# A minibinder against a tyrosine-type recombinase/integrase

The target was a tyrosine-type recombinase/integrase from Alphaproteobacteria, possibly a single domain of it: MREDLFILLDALGDDPRALRDRALLLIGWAGGFRSSELVGLDLNDVEEVREGRVLHLRRSKTDQMGQGRKIGIPLGRTRHCPVAALSAWLGILNKDEGPIFRPVDRHGNVQPDRLRADAVSTILEFPRFGRRLWA

The starting design was an 80-residue minibinder: MSEYILWMIKILVYLILQKIYPDEEIEVSSLTQISEKKFEFEAKLSNGKIVKNRVKADVTEKGISIIMEDGKYSQSIYKQ

The two are predicted to dock like this:
């Protein structure tokens, strides 16, 4: 399964949309996020720590207690590090607040809106990756 | 056809559609195998348009290649 993910990552280019998709894939895989959870991440949800990053998954409508949860994303040891991929994307995004993942136009310009969950479902659709990460 | 191969073909379709519709975010909503090498897909674009078309796929030990039925667009994934 890791080999399958790396094959896909190697097929992506170097443009801003590819950097976003790489970060989506690696963070989604490493953290076991659903598509809706990924697109719901805001810049305020990212905490940098010595051994990686901590992502704070915000409250959902089903979480009536409002507790949320924290997801640790460790530094990777391979050519496809989730922390490095997120950092590369954040460098392009260059914002202090709002959604982490946003649409990208043909010129590589990042749009201000939150990326819709259905826009990432194709690259995150394979339940086997998600289920194994959760286990 | 394995779930892995179907998923890879779906991703290759996603990449092709980014070339065709560079201003749109793409959801490939279905991929159906029609025959050994032929697949039909449906995709939803962020502007609301629905696209339905076909691709031929070659699966080899080296990787997967697809080409749109009109021959104008292709995409491949190679094993390391």
């Amino acid at each position: 399964m890791r080999e399958d993910l790396f094959i896909l990552l190697d097929a992506l280019g170097d443009d801003p949309r590819a950097l976003r998709d790489r970060a989506l894939l690696l963070i989604g895989w490493a953290g076991g996020f659903r598509s809706s959870e990924l697109v719901g991440l805001d810049l305020n949800d990212v905490e940098e720590v010595r051994e990686g990053r901590v992502l704070h998954l915000r409250r959902s409508k089903t979480d009536q207690m409002g507790q949320g949860r924290k997801i640790g994303i460790p530094l990777g040891r391979t050519r496809h590090c989730p922390v490095a991929a997120l950092s590369a994307w954040l460098g392009i995004l260059n914002k202090d607040e709002g959604p982490i993942f946003r649409p990208v136009d043909r010129h590589g310009n990042v749009q201000p809106d939150r990326l819709r969950a259905d826009a990432v479902s194709t690259i995150l659709e394979f339940p086997r990756f998600g289920r194994r990460l959760w286990a | 056809m394995s779930e892995y191969i179907l998923w890879m073909i779906k991703i290759l379709v996603y990449l092709i559609l980014q070339k065709i519709y560079p201003d749109e975010e793409i959801e490939v909503s279905s991929l159906t195998q029609i025959s050994e090498k032929k697949f039909e897909f449906e995709a939803k674009l962020s502007n609301g348009k629905i696209v339905k078309n076909r691709v031929k796929a070659d699966v080899t030990e080296k990787g997967i290649s697809i080409i749109m039925e009109d021959g104008k667009y292709s995409q491949s994934i190679y094993k390391q």

The site on the target combined a nonpolar stretch, including I7, L8, A11, I123 and F126, with a charged region around R17, R20, D21 and R106. The binder laid helix 1 along the former and the following loop against the arginines, with strand 1 beside target D118 and T122 and strand 5 over target I7. All structures and changes in binding described here were computed, and none was checked by experiment. Each step was made on, and compared with, the best design so far, called the template.

## The loops and strands

Step 1, E25->R/I77->V, scored far below the starting design. The model could not place this variant reliably, so its contacts are unknown. Binder E25 had formed salt bridges with target R17 and R20, and an arginine there would plausibly be repelled, although the step did not separate that from the shortening of binder I77.

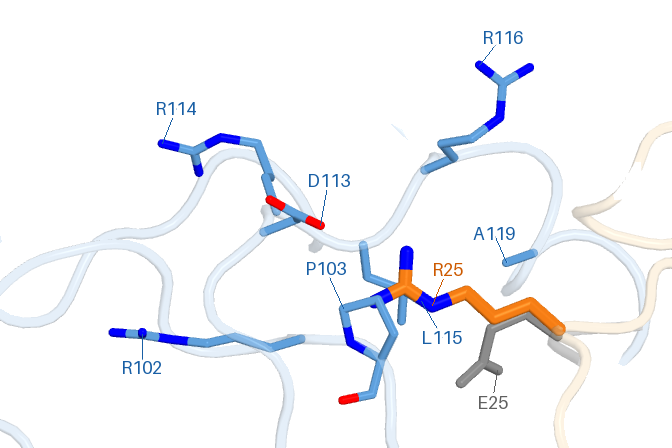
E25->R, laid onto the starting pose near target P103, L115 and A119, with the old side chain gray, the new one orange and target residues blue. Dashes in these pictures mark polar contacts in a single prediction; the text goes by what most predictions agree on, which may be fewer bonds.

Step 2, Q18->N/E27->F, was predicted to stabilize the complex. On strand 1, binder E27 had sat close to the like charge of target D118, whereas the phenylalanine packed against D118 and S121. In helix 1, binder N18 only grazed target R17, on which the glutamine had rested, but the backbone of binder E24 gained a hydrogen bond to that arginine. Relief of repulsion is a likely explanation, though neither substitution was tried alone. The pair entered the template.

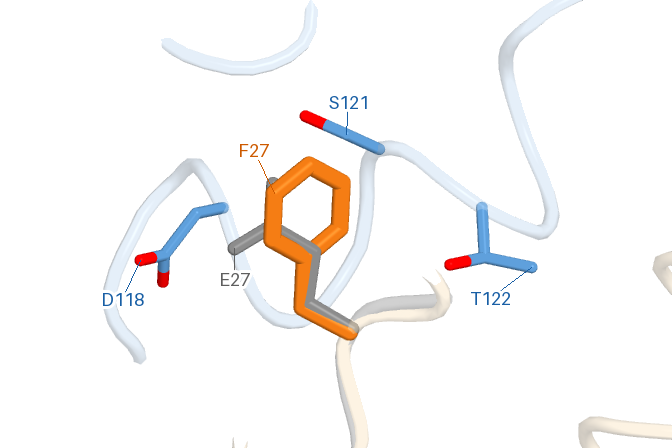
E27->F with target D118, S121 and T122.

In step 3, I77->A scored above the template and was also kept. The isoleucine on strand 5 had covered target I7 and A11; alanine reached only I7, while binder K79 gained a salt bridge with target E3. Perhaps the smaller side chain let this end of the binder settle more comfortably.

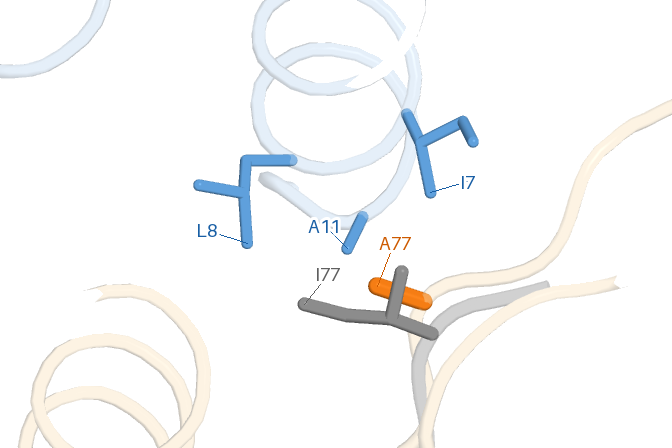
I77->A with target I7, L8 and A11.

S46->L, in step 4, brought a predicted loss. Both serine and leucine in this binder loop only brushed target R116. Elsewhere, binder Q80 came to rest on target D10, and binder E3 lost its salt bridge with target R128. The local contacts did not explain the result.

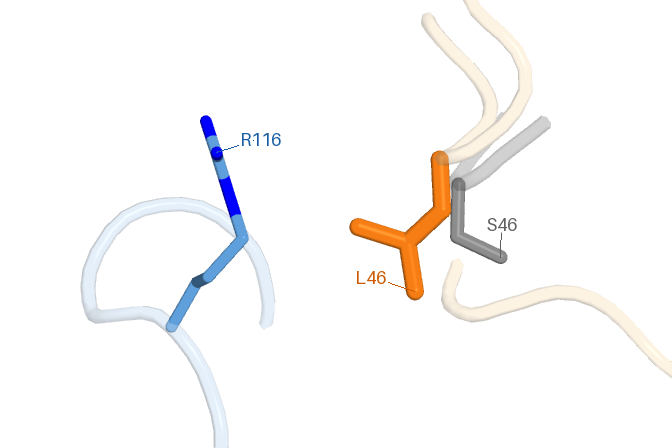
S46->L beside target R116.

## Helix 1 and strand 5

Step 5, L12->W, was expected to reduce affinity. The leucine in helix 1 had hardly reached target L8, while tryptophan spread over target I7, L8 and A11. However, binder W7 and M8 lost their packing against target L8, and binder K10 its salt bridge with target E125. Despite new contacts elsewhere, the large ring seems to have disturbed the seating of the helix.

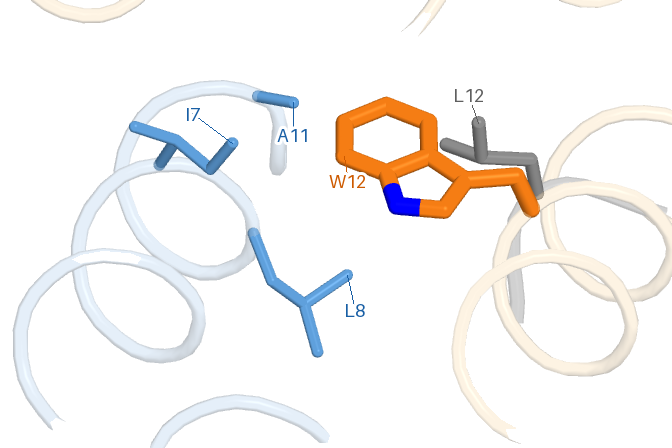
L12->W with target I7, L8 and A11.

Step 6, K10->L/A77->E, gave a large predicted loss. Binder L10 lay against target T122 and F126 but could not replace the lysine's salt bridge with E125. At binder position 77, an alanine on target I7 became a glutamate on target A11, putting a charge against nonpolar surface. Binder Y4 also left target M1 and P127. Either substitution could have been responsible.

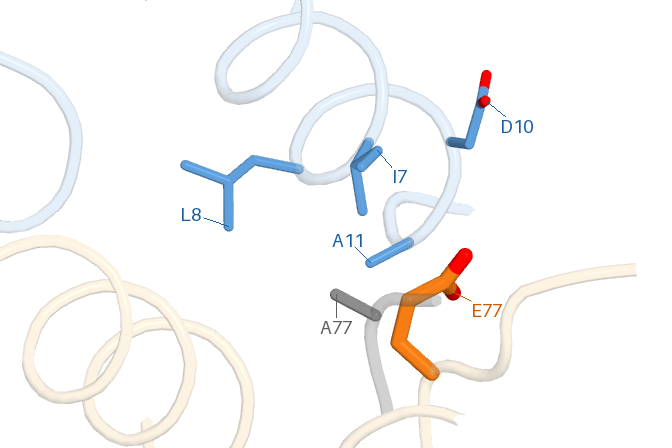
A77->E with target I7, L8, D10 and A11.

## Around target R17, L8 and I7

With E25->I in step 7, the design was far less likely to bind, by the model. The loop glutamate had paired with target R17 and R20 and hydrogen-bonded to the backbone of V104. Isoleucine offered only packing, against target P103 and A119, and binder D23 and E24 lost hydrogen bonds too. The carboxylate apparently helped hold the surrounding loop in place.

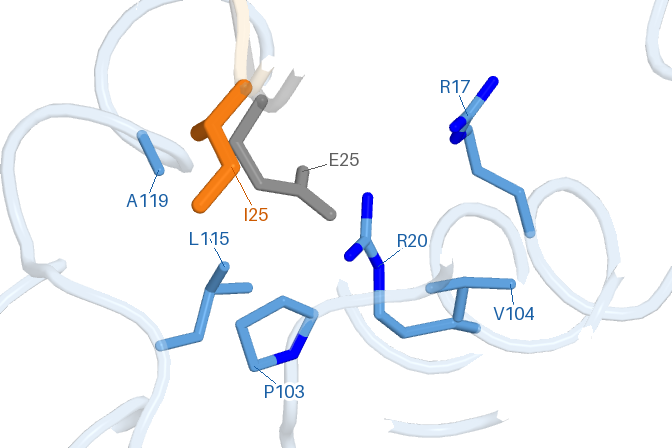
E25->I with target R17, R20, P103, V104 and A119.

Step 8, M8->Y, scored below the template. Like methionine, the tyrosine packed from helix 1 against target D4 and L8, and it added hydrogen bonds to the side chain and backbone of D4. But salt bridges disappeared between binder E3 and target R128, and between binder K79 and target E3. The rigid ring may have fitted less well than a flexible chain.

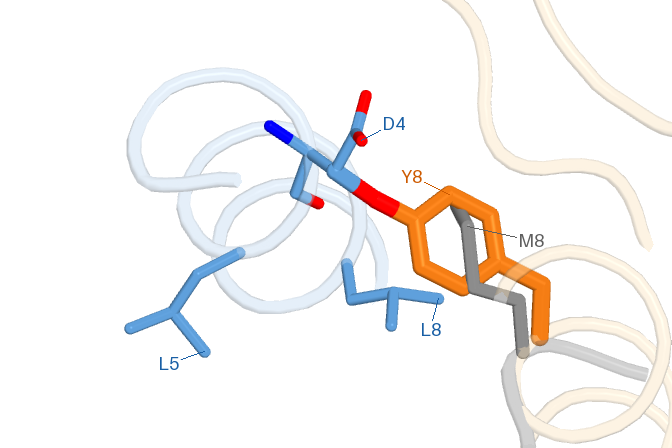
M8->Y with target D4, L5 and L8.

In step 9, Y78->F left predicted binding essentially unchanged, and the template stayed as it was. Either ring on strand 5 made only glancing contact with target I7, so the hydroxyl probably contributed little.

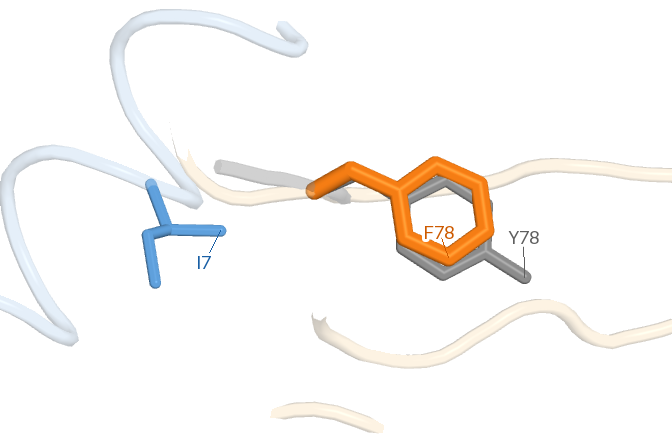
Y78->F beside target I7.

## The loop after helix 1 and the helix's polar residues

Step 10, K10->Q/E25->L, was predicted to destabilize the complex severely. Binder Q10 traded the salt bridge with target E125 for hydrogen bonds to the backbone of T122 and E125. Binder L25 lay on target L115 and A119 and left R17 and R20 without its charge, while binder P22 lost its backbone hydrogen bond with target R106. Both substitutions removed charge pairing, and this step could not apportion the cost.

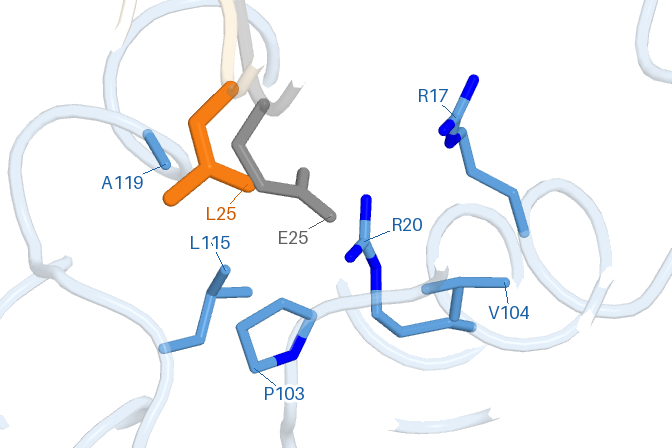
E25->L with target R17, R20, L115 and A119.

E3->P/E25->A, in step 11, scored far below the template. Binder P3, near the start of helix 1, gave up the salt bridge with target R128 and just skimmed P127. Binder A25 was too short to do more than graze target A119, and it had none of the glutamate's polar contacts. That loss may have been enough, though the proline could have added to it.

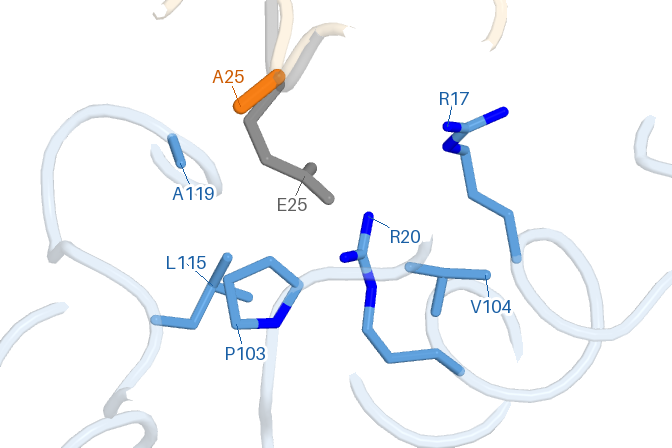
E25->A with target R17, R20, V104 and A119.

Step 12, D23->K, was expected to reduce affinity sharply. The loop aspartate had formed a salt bridge with target R106 and a hydrogen bond to its backbone. Lysine still lay against R106, but with like charges close together, and the backbone bond from binder P22 to R106 went as well. Attraction had presumably become repulsion.

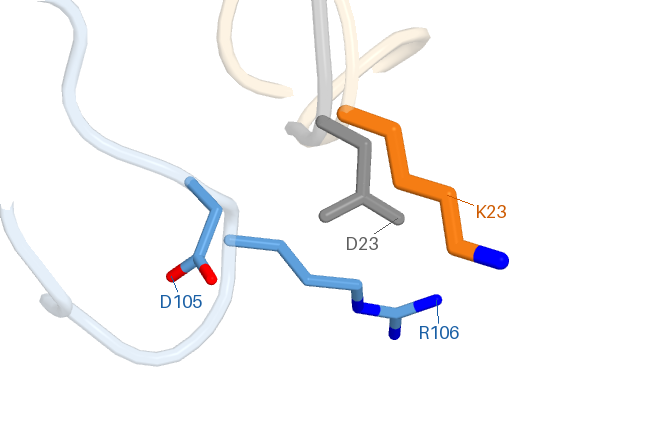
D23->K with target D105 and R106.

Step 13 made E25->L alone, and the predicted loss was large. Leucine fitted against target P103, L115 and A119, but the links to R17, R20 and V104 were gone, along with backbone hydrogen bonds from binder P22 and E24. Nonpolar packing evidently could not replace the carboxylate, and this substitution could account for step 10 without the glutamine.

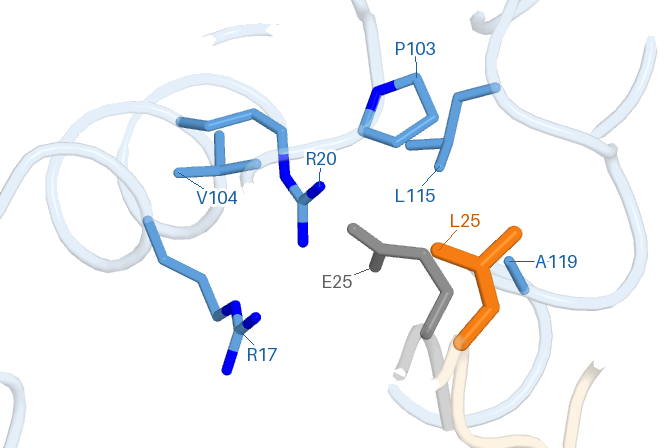
E25->L with target R17, R20, P103, L115 and A119.

In step 14, Y14->H/P22->K made binding much less likely, by the model. Binder Y14, in helix 1, had hydrogen-bonded to target D21 and packed against D21, T122 and I123; the shorter histidine kept only I123. Binder K22 brought a positive charge close to target R106 and lacked the proline's backbone hydrogen bond with it. Both changes plausibly contributed.

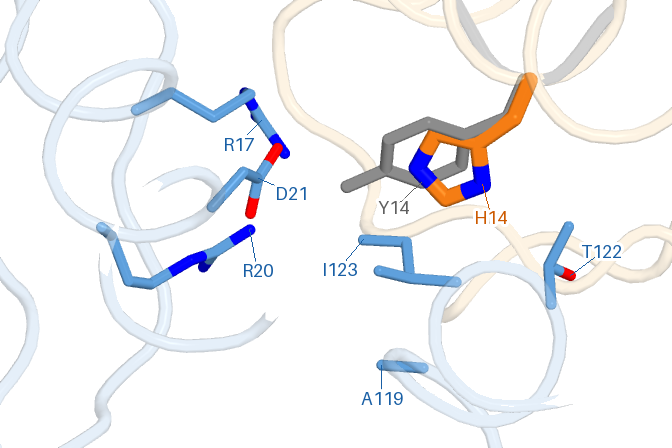
Y14->H with target D21, T122 and I123.

Step 15, P22->W, scored far below the template. Tryptophan still lay on target R106 and kept the backbone hydrogen bond to R17, but the one to R106 was lost. Since an uncharged residue broke the same bond as lysine, proline's restricted backbone may have been shaping the loop for it.

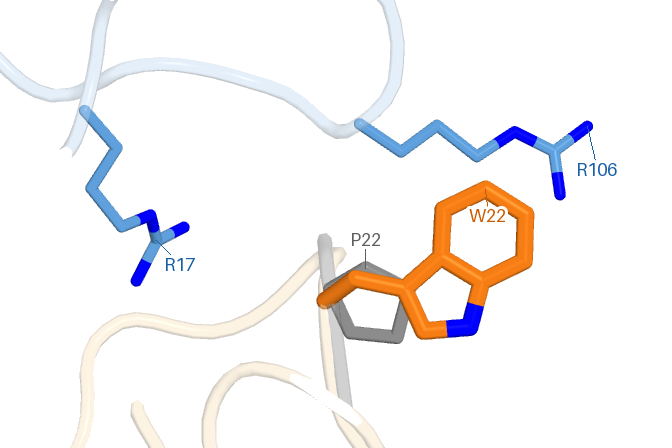
P22->W with target R17 and R106.

For E25->V, in step 16, the model predicted strong destabilization. Valine scarcely reached target A119 and made none of the glutamate's polar contacts. Binder P22 also lost its hydrogen bond to target R17, and binder Y14 its packing on T122, suggesting that the disruption spread from the loop into the helix.

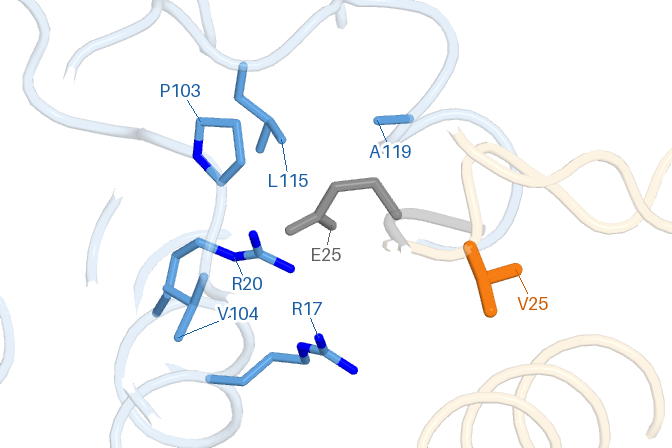
E25->V with target R17, R20, V104 and A119.

## Around target I123

Step 17, Y14->H/K62->R, was predicted to destabilize the complex. Binder H14 again kept target I123 while losing D21 and T122. Binder K62 had been at the fringe of target I7, and arginine found no lasting contact. The histidine was the likelier cause, though it was not isolated. The milder drop than in step 14 hinted that P22->K had carried a cost of its own.

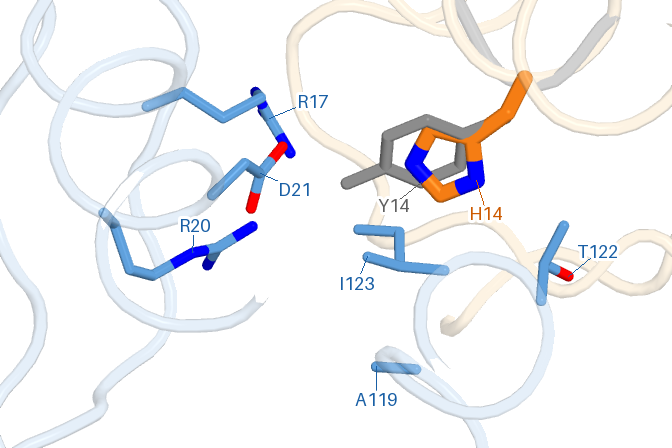
Y14->H with target D21, T122 and I123.

Step 18, I11->V, was expected to enhance affinity and became the template. Valine in helix 1 packed against target L8 and I123, just as isoleucine had. The contacts did not explain the gain, although one carbon fewer may have eased a tight fit. The salt bridge between binder E3 and target R128 vanished here too, so its loss was a weak explanation for earlier declines.

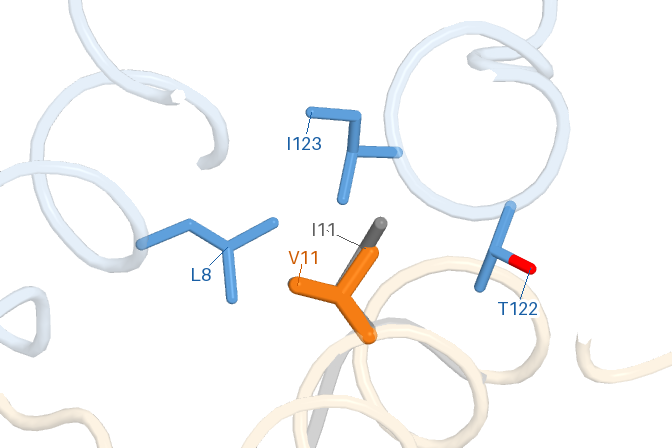
I11->V with target L8, T122 and I123.

## The whole interface

The best design carried I11->V/Q18->N/E27->F/I77->A and scored far above the start, with a confidently predicted interface: MSEYILWMIKVLVYLILNKIYPDEEIFVSSLTQISEKKFEFEAKLSNGKIVKNRVKADVTEKGISIIMEDGKYSQSAYKQ

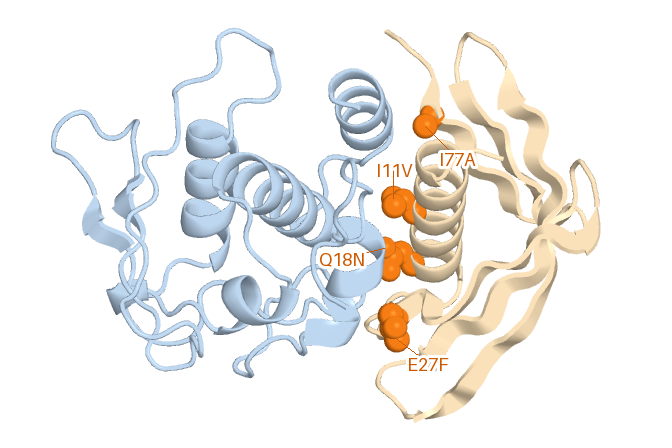
The final complex, with the target pale blue, the binder pale orange and side chains that differ from the start as orange spheres.

The predictions favored an acidic binder loop against the target's arginines: glutamate at 25 for R17, R20 and the V104 backbone, aspartate at 23 for R106, and proline at 22 for the backbone pairing with R106. Every variant that altered one of these scored far lower, whether the replacement was basic or nonpolar.

Along binder helix 1, they favored moderate nonpolar side chains near target L8, with methionine at 8, valine at 11 and leucine at 12, alongside the untested W7. Tyrosine at 14 for target D21 and lysine at 10 for target E125 also looked worth keeping, though both were changed only in pairs. On the strands, the model preferred alanine at 77 over target I7 and, together with asparagine at 18, phenylalanine at 27 beside target D118.

The predictions argued against like charges facing the target's arginines or D118, aromatic rings at binder positions 8 and 12, and probably an acid at 77. Extra contacts alone did not make a better design, and smaller side chains at 11 and 77 each brought a predicted gain.